The target is an immunity protein 30 domain-containing protein: MSLLWMEHEPEFLHLVDTAFDHCQKEQTSYFDALPKHVQRIIYRDTRYNIDFLYTAYVLNDDKIMKDYASWLLRLMKSVLKDNLPEKTEDYVFRHFEHIRQAISEVIPAEKQAALFALIDCAQAGIREGDAVFPYRKRSVFAL

The starting binder is a nanobody, numbered sequentially along its chain: DVQLQASGGGSVQAGGSLRLSCVASQNDIFTYTMGWYRQVPGSQRERVALIIGDRTYYAGSVEGRFTISRDNAKNSIYLQMNNLKPEDSAVYYCRATHGVMYWGQGTQVTVSS

Here is the predicted structure of the unmutated complex.
């Protein structure tokens, strides 16, 4: 099985849907009550997180995941701050835990360790908070 | 928005079969990720089956017994449930996802011993 998402779109969407399902189950009564645009943002972010995970995996470059996660946290503090019953840092950190769980269920075992290490890098970026990155250096990650 | 209407639930004895249907209110939803979920009172909804393009995925507890299918011309998905067990008793929901989730109303499936 390949992680070349564009060639294997059903497999990519299976992973995205599985990760999103875990996120939704944790917050079932709360999640269904969220405005539709917030639900769309959460689903879109799940797709982006997995796209960047794939990119970091293919390029063997864990800095991509760390930088992305740090940038994502800053953005999500602005977008989601009034829509979740928890701190945005905890939400984003746990969102990567849902992706880890989905990987364990969907991705072949021989690829899991490398992907888990990249998730560790993303979560380290979240724990370090907002690293100072010039906006222009991260324009490719802009929403 | 997409509206989904599920039907085909009912009561059946263990070992029996049922076929659920879910019709979308709009045409051209063939790019959606479609699925069936079920919920027992007091529990969270659990995913039973997904269909994405030409690929299908099943929960381990139903694999080999349930079959999801899609008829794009009728904007419908189906769940053929064979060899039903009392543990399959639940309210079954269809879901369509394309950036946003759309849920159908549930249809009750009750399997007697």
């Amino acid at each position: 099985m390949s992680l070349l998402w564009m060639e294997h779109e059903p497999e990519f969407l299976h992973l995205v849907d599985t990760a999103f399902d875990h996120c939704q189950k944790e917050q079932t009564s709360y999640f269904d009550a969220l405005p539709k645009h917030v639900q769309r943002i959460i689903y879109r972010d799940t797709r982006y997180n997995i796209d960047f995970l794939y990119t970091a995996y293919v390029l063997n470059d864990d800095k991509i995941m760390k930088d992305y996660a740090s940038w994502l946290l800053r953005l999500m503090k602005s977008v989601l701050k009034d829509n979740l019953p928890e701190k945005t840092e905890d939400y984003v950190f746990r969102h990567f835990e849902h992706i880890r769980q989905a990987i364990s269920e969907v991705i072949p075992a021989e690829k899991q360790a490398a992907l888990f290490a990249l998730i560790d890098c993303a979560q380290a970026g979240i724990r370090e908070g907002d690293a100072v990155f010039p906006y222009r250096k991260r324009s490719v990650f802009a929403l | 928005d997409v509206q989904l209407q599920a039907s085909g639930g009912g009561s059946v004895q263990a070992g029996g079969s049922l076929r659920l249907s879910c019709v979308a209110s709009q045409n051209d939803i063939f790019t959606y990720t479609m699925g069936w979920y079920r919920q027992v009172p007091g529990s969270q909804r659990e995913r039973v089956a997904l269909i994405i393009g030409d690929r299908t995925y099943y929960a381990g507890s139903v694999e080999g017994r349930f079959t999801i299918s899609r008829d794009n011309a009728k904007n419908s998905i189906y769940l053929q449930m064979n060899n039903l067990k009392p543990e399959d008793s639940a309210v079954y929901y269809c879901r369509a996802t394309h950036g946003v989730m759309y849920w159908g109303q549930g249809t009750q499936v009750t399997v007697s011993s």

All structures and binding outcomes here are computed predictions, and none has been measured.

## Round 1

Q: The binder's Arg95, in CDR3, forms a salt bridge with target Asp17. What is the expected affinity change for Arg95→Gly?

A: A large decrease, so the starting design remains the reference. The variant has no reliable bound position, probably because glycine leaves Asp17 without an important charged partner.

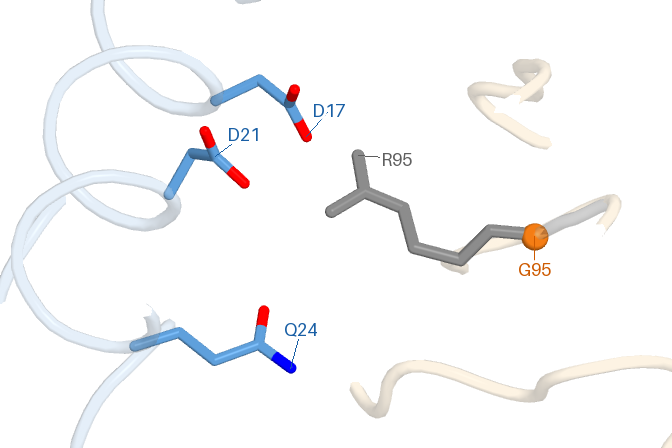
Arg95→Gly is overlaid on the reference pose near target Asp17, Asp21 and Gln24, with the old residue gray, the new one orange and target residues blue. In every panel, a dashed line is a polar contact in that particular model; the discussion ignores those that don't recur across predictions.

## Round 2

Q: In CDR2, Leu50 rests against target Asp17 and Tyr57 against target His14, while Gly99 in CDR3 grazes target Arg40 and Tyr43. Is Leu50→Tyr + Tyr57→Asp + Gly99→Phe predicted to bind better or worse than the reference?

A: Far worse, and the reference stands. No convincing complex emerges. An aspartate near target Glu11 may be unfavorable, but the three effects cannot be separated.

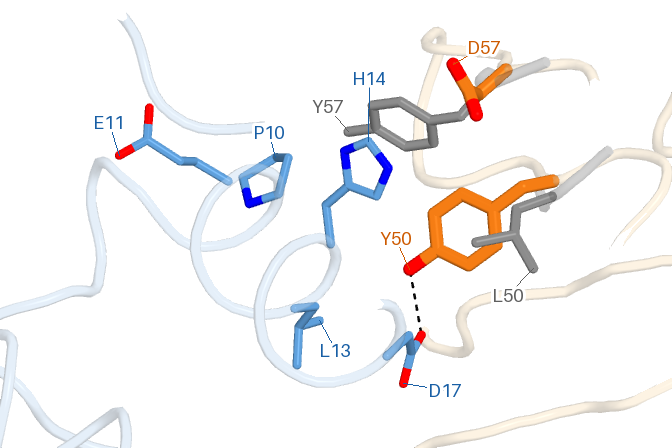
Leu50→Tyr + Tyr57→Asp is shown with target Pro10, Glu11, Leu13, His14 and Asp17.

## Round 3

Q: Tyr57→Asn changes only the binder ring lying against target His14. Is predicted binding better, worse or the same?

A: Much worse, so Tyr57 stays. The variant cannot be placed with confidence, which suggests that a small amide is a poor substitute for a broad aromatic face against histidine.

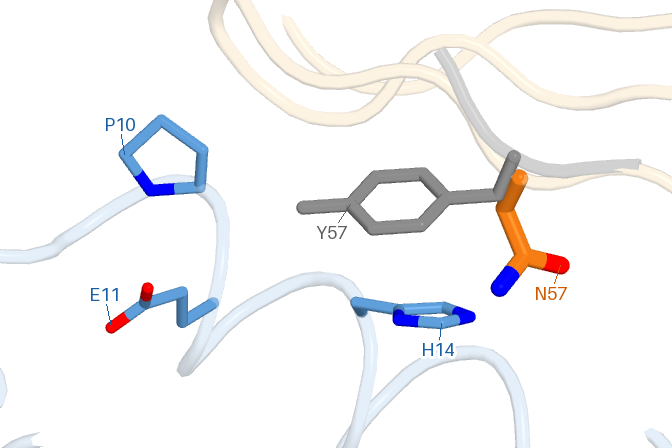
Tyr57→Asn is overlaid on the reference pose near target Pro10, Glu11 and His14.

## Round 4

Q: Arg95→Ser puts a small hydroxyl side chain where the binder pairs with target Asp17. How is affinity expected to change?

A: It falls steeply, and Arg95 is retained. As with glycine, no dependable pose results. The position seems to need arginine's charge, its reach or both.

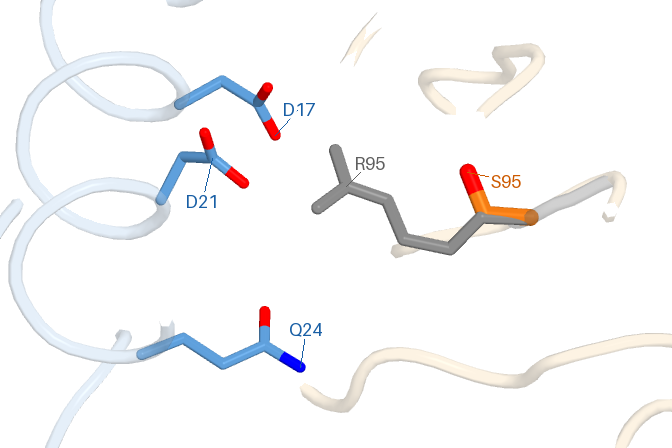
Arg95→Ser is overlaid on the reference pose near target Asp17, Asp21 and Gln24.

## Round 5

Q: Binder Leu50 touches target Asp17, binder Arg55 meets target Pro10 and pairs with Glu11, and binder Thr97, in CDR3, lies against target Tyr43. Would Leu50→Arg + Arg55→Lys + Thr97→Tyr be expected to bind better or worse than the reference?

A: Better, and all three replacements enter the new reference. Arg50 forms salt bridges with target Asp17 and Asp21 and hydrogen bonds with His14 and Thr18. Lys55 keeps the Pro10 contact without the Glu11 bridge, and Tyr97 still meets Tyr43.

Elsewhere, binder Thr33 and Tyr37 gain hydrogen bonds to target Asp17 and Asp21 respectively, while binder Arg47 lets go of Asp17 and Thr18. Trading a hydrocarbon for a positive charge beside two acids plausibly explains the gain, although this round does not isolate that replacement.

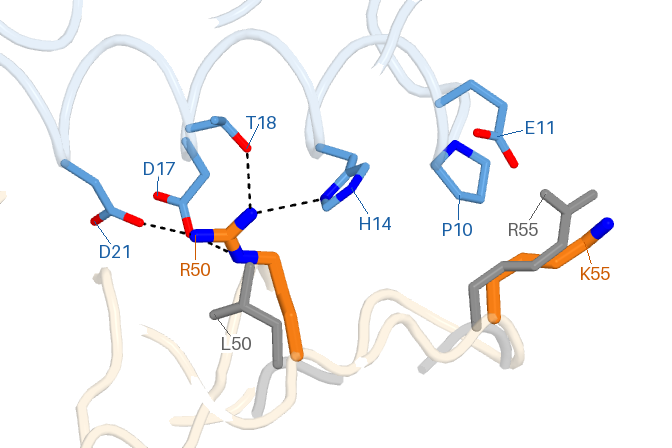
Leu50→Arg + Arg55→Lys is shown with target Pro10, Glu11, His14, Asp17, Thr18 and Asp21.

## Round 6

Q: The binder's Arg50 now engages target His14, Asp17, Thr18 and Asp21. Is Arg50→Ser better, worse or the same for modelled binding?

A: Far worse, so Arg50 stays. Serine makes no lasting target contact, apparently being too short, and binder Thr33 loses Asp17. Binder Arg47 picks up Thr18 and Asp21, but this does not make up the loss.

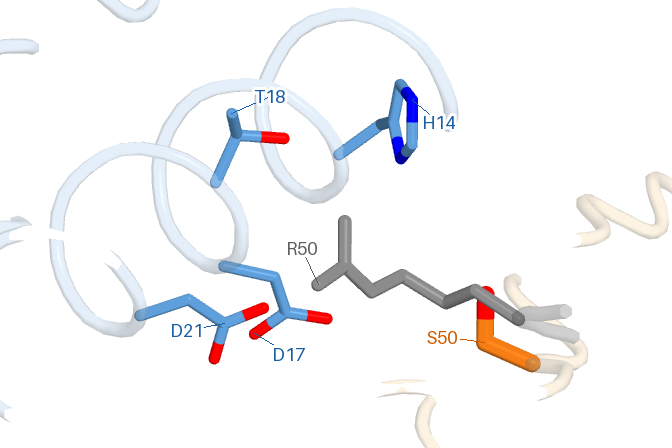
Arg50→Ser is shown with target His14, Asp17, Thr18 and Asp21.

## Round 7

Q: Tyr32 in CDR1 only brushes the target's Arg47, while binder Arg50 spans target His14, Asp17, Thr18 and Asp21. What affinity change is predicted for Tyr32→Glu + Arg50→Lys?

A: A large decrease, and neither is kept. Glu32 forms a salt bridge with target Arg47. Lys50 holds His14 and Asp17 but misses Thr18 and Asp21, and the binder's own Arg47 takes up Asp21. Binder Thr33 again loses Asp17.

Lysine's single amino group probably cannot reproduce the network of arginine's broad guanidinium group, though Glu32 may share the blame.

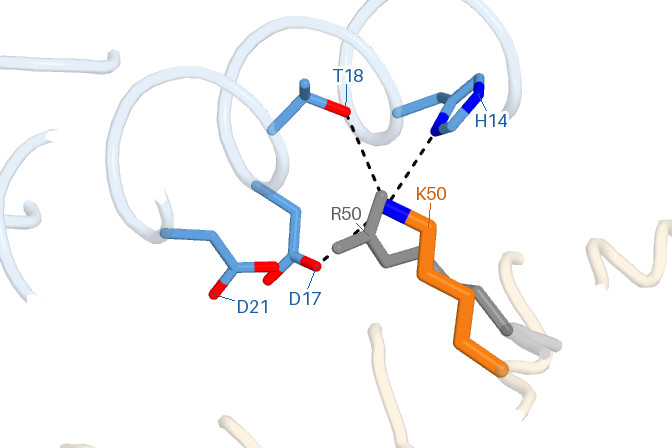
Arg50→Lys is shown with target His14, Asp17, Thr18 and Asp21.

## Round 8

Q: Met101 in CDR3 nestles against target Phe20 and Tyr43. Is Met101→Phe predicted to bind better or worse than the reference?

A: Neither; it is about the same, and Met101 stays. Phenylalanine touches the same rings and also target Asp17, while binder Val100 loses target Lys36. Either hydrophobic side chain seems adequate for this aromatic patch.

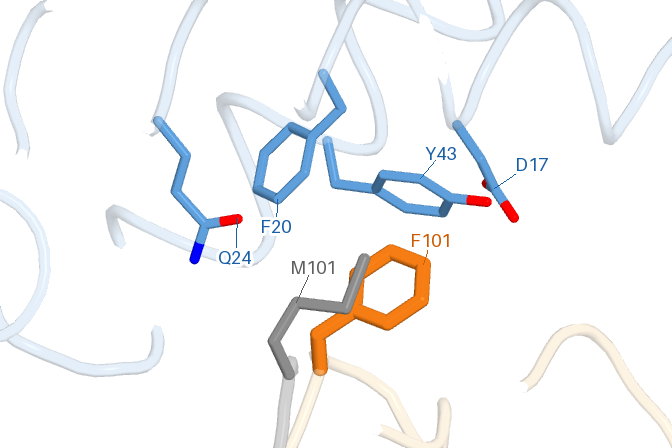
Met101→Phe is shown with target Asp17, Phe20, Gln24 and Tyr43.

## Round 9

Q: Binder Tyr57 covers target Pro10 and His14, binder Tyr97 meets target Tyr43, and binder Gly99 skims target Arg40. Is predicted binding better, worse or the same with Tyr57→Ser + Tyr97→Trp + Gly99→Asp?

A: Much worse, and all three are dropped. No trustworthy bound arrangement appears. Losing the ring at 57 could be enough, given round 3, but the other replacements may contribute.

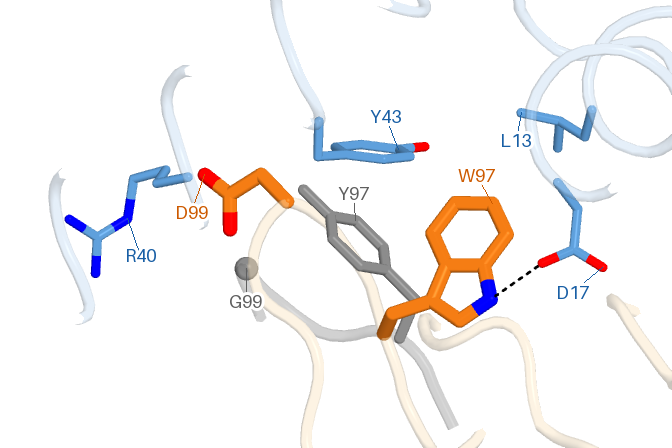
Tyr97→Trp + Gly99→Asp is shown with target Leu13, Asp17, Arg40 and Tyr43.

## Round 10

Q: Binder Arg50 bridges target Asp17 and Asp21, binder Tyr57 lies on target Pro10 and His14, and binder Tyr97 touches target Tyr43. What is the expected affinity change for Arg50→Tyr + Tyr57→Met + Tyr97→Arg?

A: A large decrease, leaving the reference unchanged. The variant's placement is too uncertain to read contacts from. Removing the charge at 50 is one likely cause among the three changes.

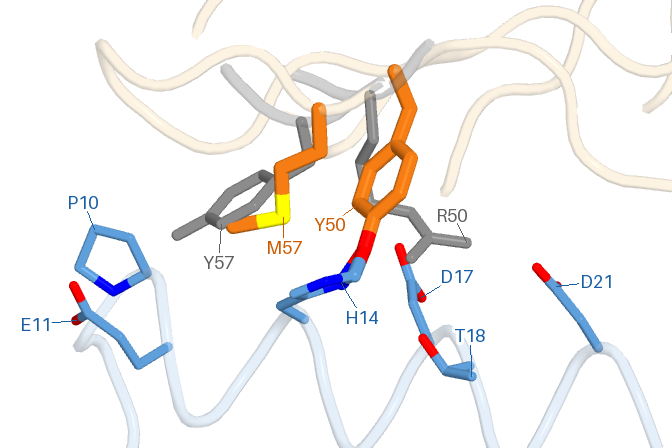
Arg50→Tyr + Tyr57→Met is shown with target Pro10, Glu11, His14, Asp17, Thr18 and Asp21.

## Round 11

Q: Tyr57→Trp + Tyr97→Thr enlarges the binder ring on target Pro10 and His14 and restores the original residue beside target Tyr43. Is this expected to bind better or worse than the reference?

A: Better, and it becomes the reference. Both new residues keep their predecessors' partners, while binder Arg50 loses its salt bridge to target Asp17 and binder Met101 loses Tyr43. These contacts do not explain the gain. The larger indole may cover its patch more fully, but either replacement could be responsible.

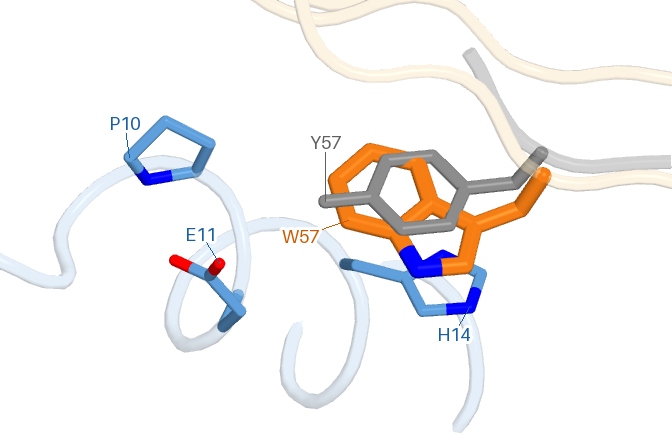
Tyr57→Trp is shown with target Pro10, Glu11 and His14.

## Round 12

Q: Val100 in CDR3 leans on target Lys36 and Arg40. Is Val100→Ala better, worse or the same for computed binding?

A: Better, so Ala100 joins the reference. It touches target Lys36 and Gln39. Binder Arg50 regains its salt bridge to target Asp17, and binder Thr97 gains a hydrogen bond to the same acid. The smaller side chain may let the loop settle into a closer fit, with benefits beyond the replaced residue.

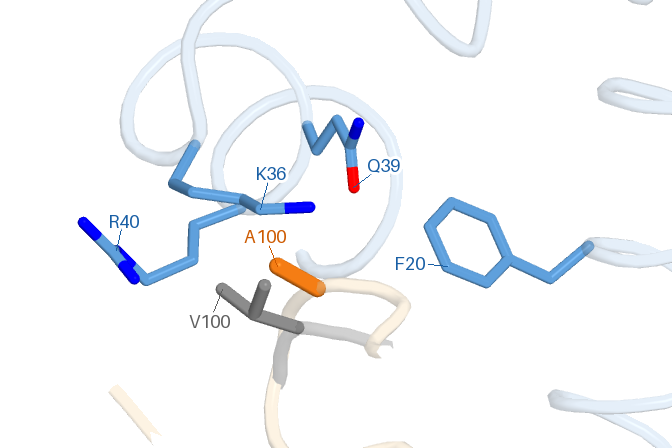
Val100→Ala is shown with target Phe20, Lys36, Gln39 and Arg40.

## Round 13

Q: Binder Arg50 pairs with target Asp17 and Asp21. In CDR3, Gly99 now shares a backbone-to-backbone hydrogen bond with target Arg40, and Tyr102 hydrogen-bonds to Arg40 and touches target Lys36. How is affinity expected to change with Arg50→Tyr + Gly99→Phe + Tyr102→Arg?

A: It drops sharply, and the reference holds. No well-defined complex is predicted. Positive charge is removed beside acids and added beside bases, and either change could hurt, as could the bulk at 99.

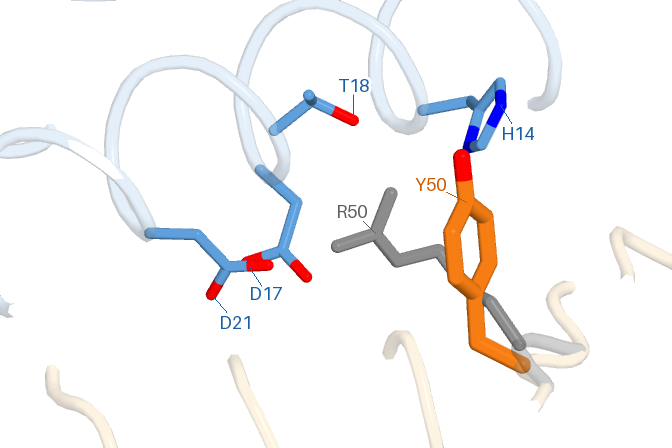
Arg50→Tyr is overlaid on the reference pose near target His14, Asp17, Thr18 and Asp21.

## Round 14

Q: The binder's Trp57 spreads over target Pro10, Glu11 and His14. Is Trp57→Gln predicted to bind better or worse than the reference?

A: Worse, so Trp57 stays. Glutamine touches and hydrogen-bonds to His14 but gives up Pro10 and Glu11. Binder Gln44, Arg50 and Ile52 also lose interactions with target Lys25, Asp21 and Pro10 respectively. A hydrogen bond here appears to be worth less than a wide aromatic surface.

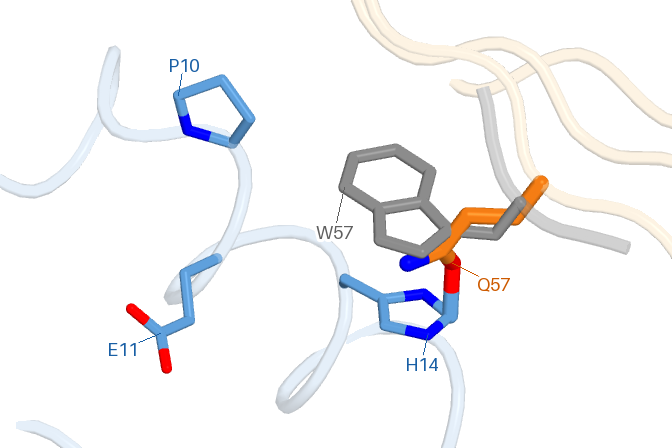
Trp57→Gln is shown with target Pro10, Glu11 and His14.

## Round 15

Q: Ile52 in CDR2 fits against target Pro10, Leu13 and His14. Is modelled binding better, worse or the same with Ile52→Val?

A: Worse, and Ile52 is retained. Valine, one carbon smaller, keeps Pro10 and Leu13 but no longer reaches His14. Target Asp17 loses its salt bridge with binder Arg50 and its hydrogen bond with binder Thr97, and binder Ala100 leaves target Lys36. A small gap here may loosen the wider interface.

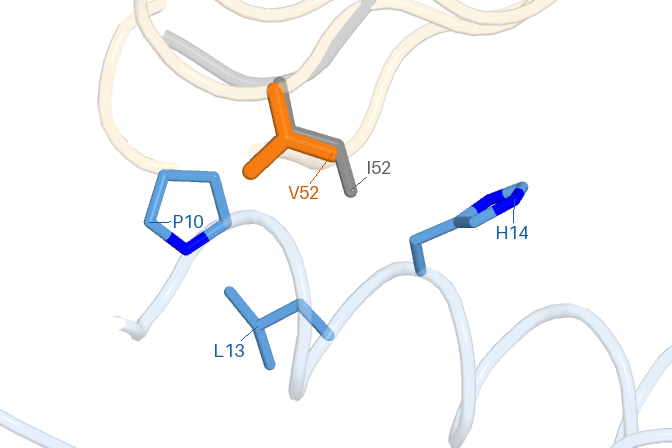
Ile52→Val is shown with target Pro10, Leu13 and His14.

## Round 16

Q: In CDR3, Arg95 pairs with target Asp17 and Asp21, Thr97 contacts target Asp17, Phe20 and Tyr43, and Tyr102 meets target Lys36 and Arg40. What affinity change is predicted for Arg95→Glu + Thr97→Asp + Tyr102→Trp?

A: A large decrease, so none is adopted. The variant finds no credible pose. Repulsion between the new carboxylates and the target's aspartates is a likely cause, while the effect of Trp102 alone is unknown.

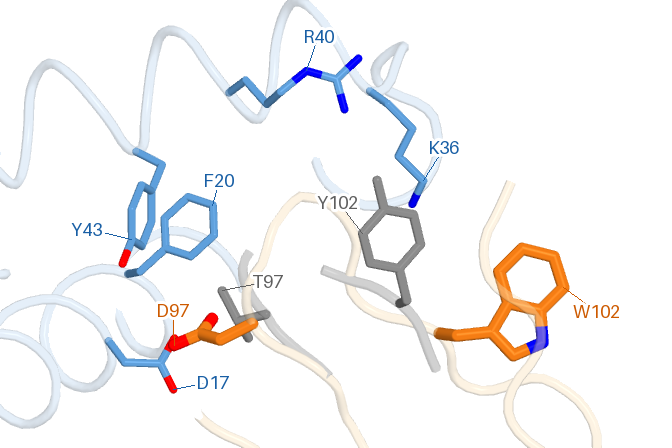
Thr97→Asp + Tyr102→Trp is overlaid on the reference pose near target Asp17, Phe20, Lys36, Arg40 and Tyr43.

## Round 17

Q: Arg50→Phe places a ring where the binder bonds to target His14, Asp17, Thr18 and Asp21. Is it expected to bind better or worse than the reference?

A: Far worse, and Arg50 stays. Phenylalanine touches only His14. Binder Arg47 steps in at Asp17 and Thr18, but binder Trp57 loses target Pro10 and Glu11, and binder Gln44 loses target Lys25. Bulk apparently cannot stand in for charge and hydrogen-bond donors.

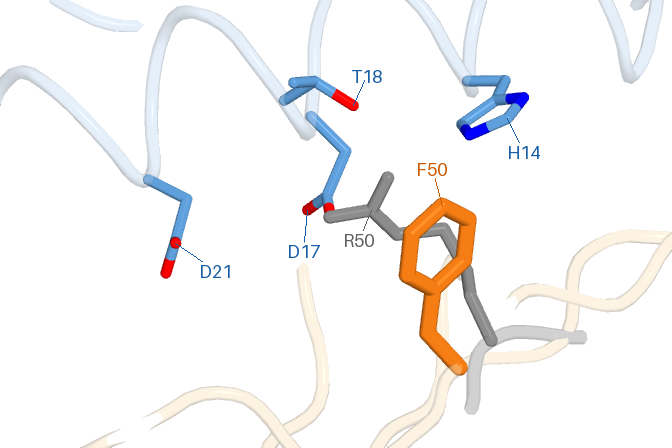
Arg50→Phe is shown with target His14, Asp17, Thr18 and Asp21.

## Round 18

Q: Binder Ile52 contacts target Pro10, Leu13 and His14, binder Gly99 bonds to the backbone of target Arg40, and binder Tyr102 meets target Lys36 and Arg40. Is predicted binding better, worse or the same with Ile52→Val + Gly99→Phe + Tyr102→Phe?

A: Worse, so the reference stands. Val52 again misses His14, Phe99 trades the backbone bond for contact with target Arg47, and Phe102, lacking the hydroxyl, has no stable partner. Binder Arg50, Thr97 and Ala100 lose interactions with target Asp17, Phe20 and Lys36 respectively. Since Val52 is unfavorable by itself, the cost of the phenylalanines is unclear.

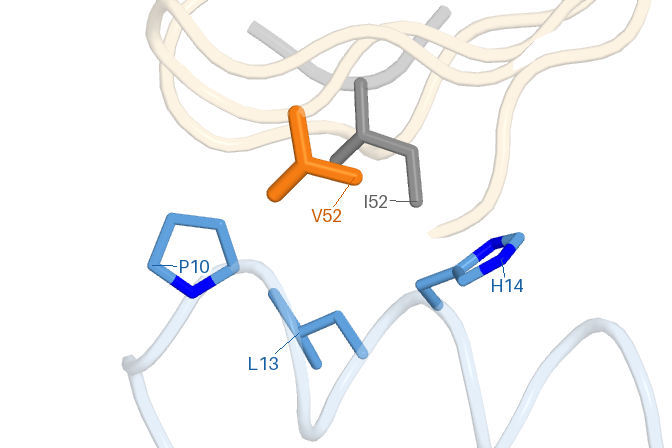
Ile52→Val is shown with target Pro10, Leu13 and His14.

## What the predictions favor

The best design is the reference from round 12, which carries Leu50→Arg + Arg55→Lys + Tyr57→Trp + Val100→Ala. It has a confidently modelled interface and is predicted to bind far better than the starting design.

Its sequence is: DVQLQASGGGSVQAGGSLRLSCVASQNDIFTYTMGWYRQVPGSQRERVARIIGDKTWYAGSVEGRFTISRDNAKNSIYLQMNNLKPEDSAVYYCRATHGAMYWGQGTQVTVSS

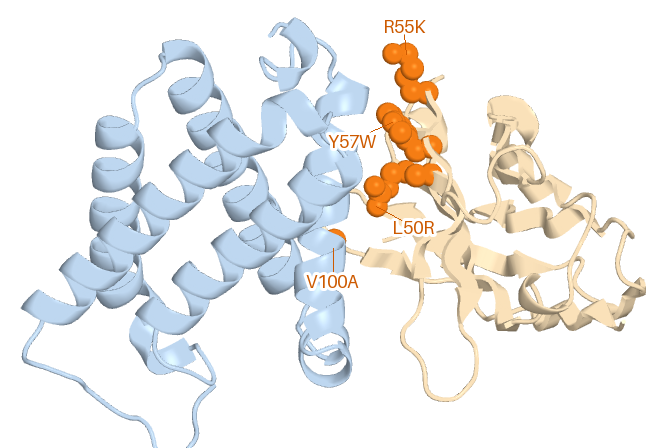
The final complex is shown with the target pale blue, the binder pale orange and the side chains that differ from the start as orange spheres.

The predictions favor arginines at binder positions 50 and 95, facing Asp17 and Asp21 on a target helix. Beside them, the target's Pro10 and His14 are best served by isoleucine at 52 and a large aromatic residue at 57. Lys55 reaches target Pro10 and Glu11 in the final complex, but its own contribution is never isolated.

In CDR3, the favored design has threonine at 97 bonding to target Asp17, alanine rather than valine at 100, and a hydrophobic residue at 101 against target Phe20, where methionine and phenylalanine do about equally well. Gly99 and Tyr102 hydrogen-bond to target Arg40, though the case for keeping them rests on combined replacements.

The changes to avoid, by these predictions, are replacing either arginine, putting a small or polar non-aromatic residue at 57, shortening Ile52 and, probably, bringing negative charge close to the target's aspartates.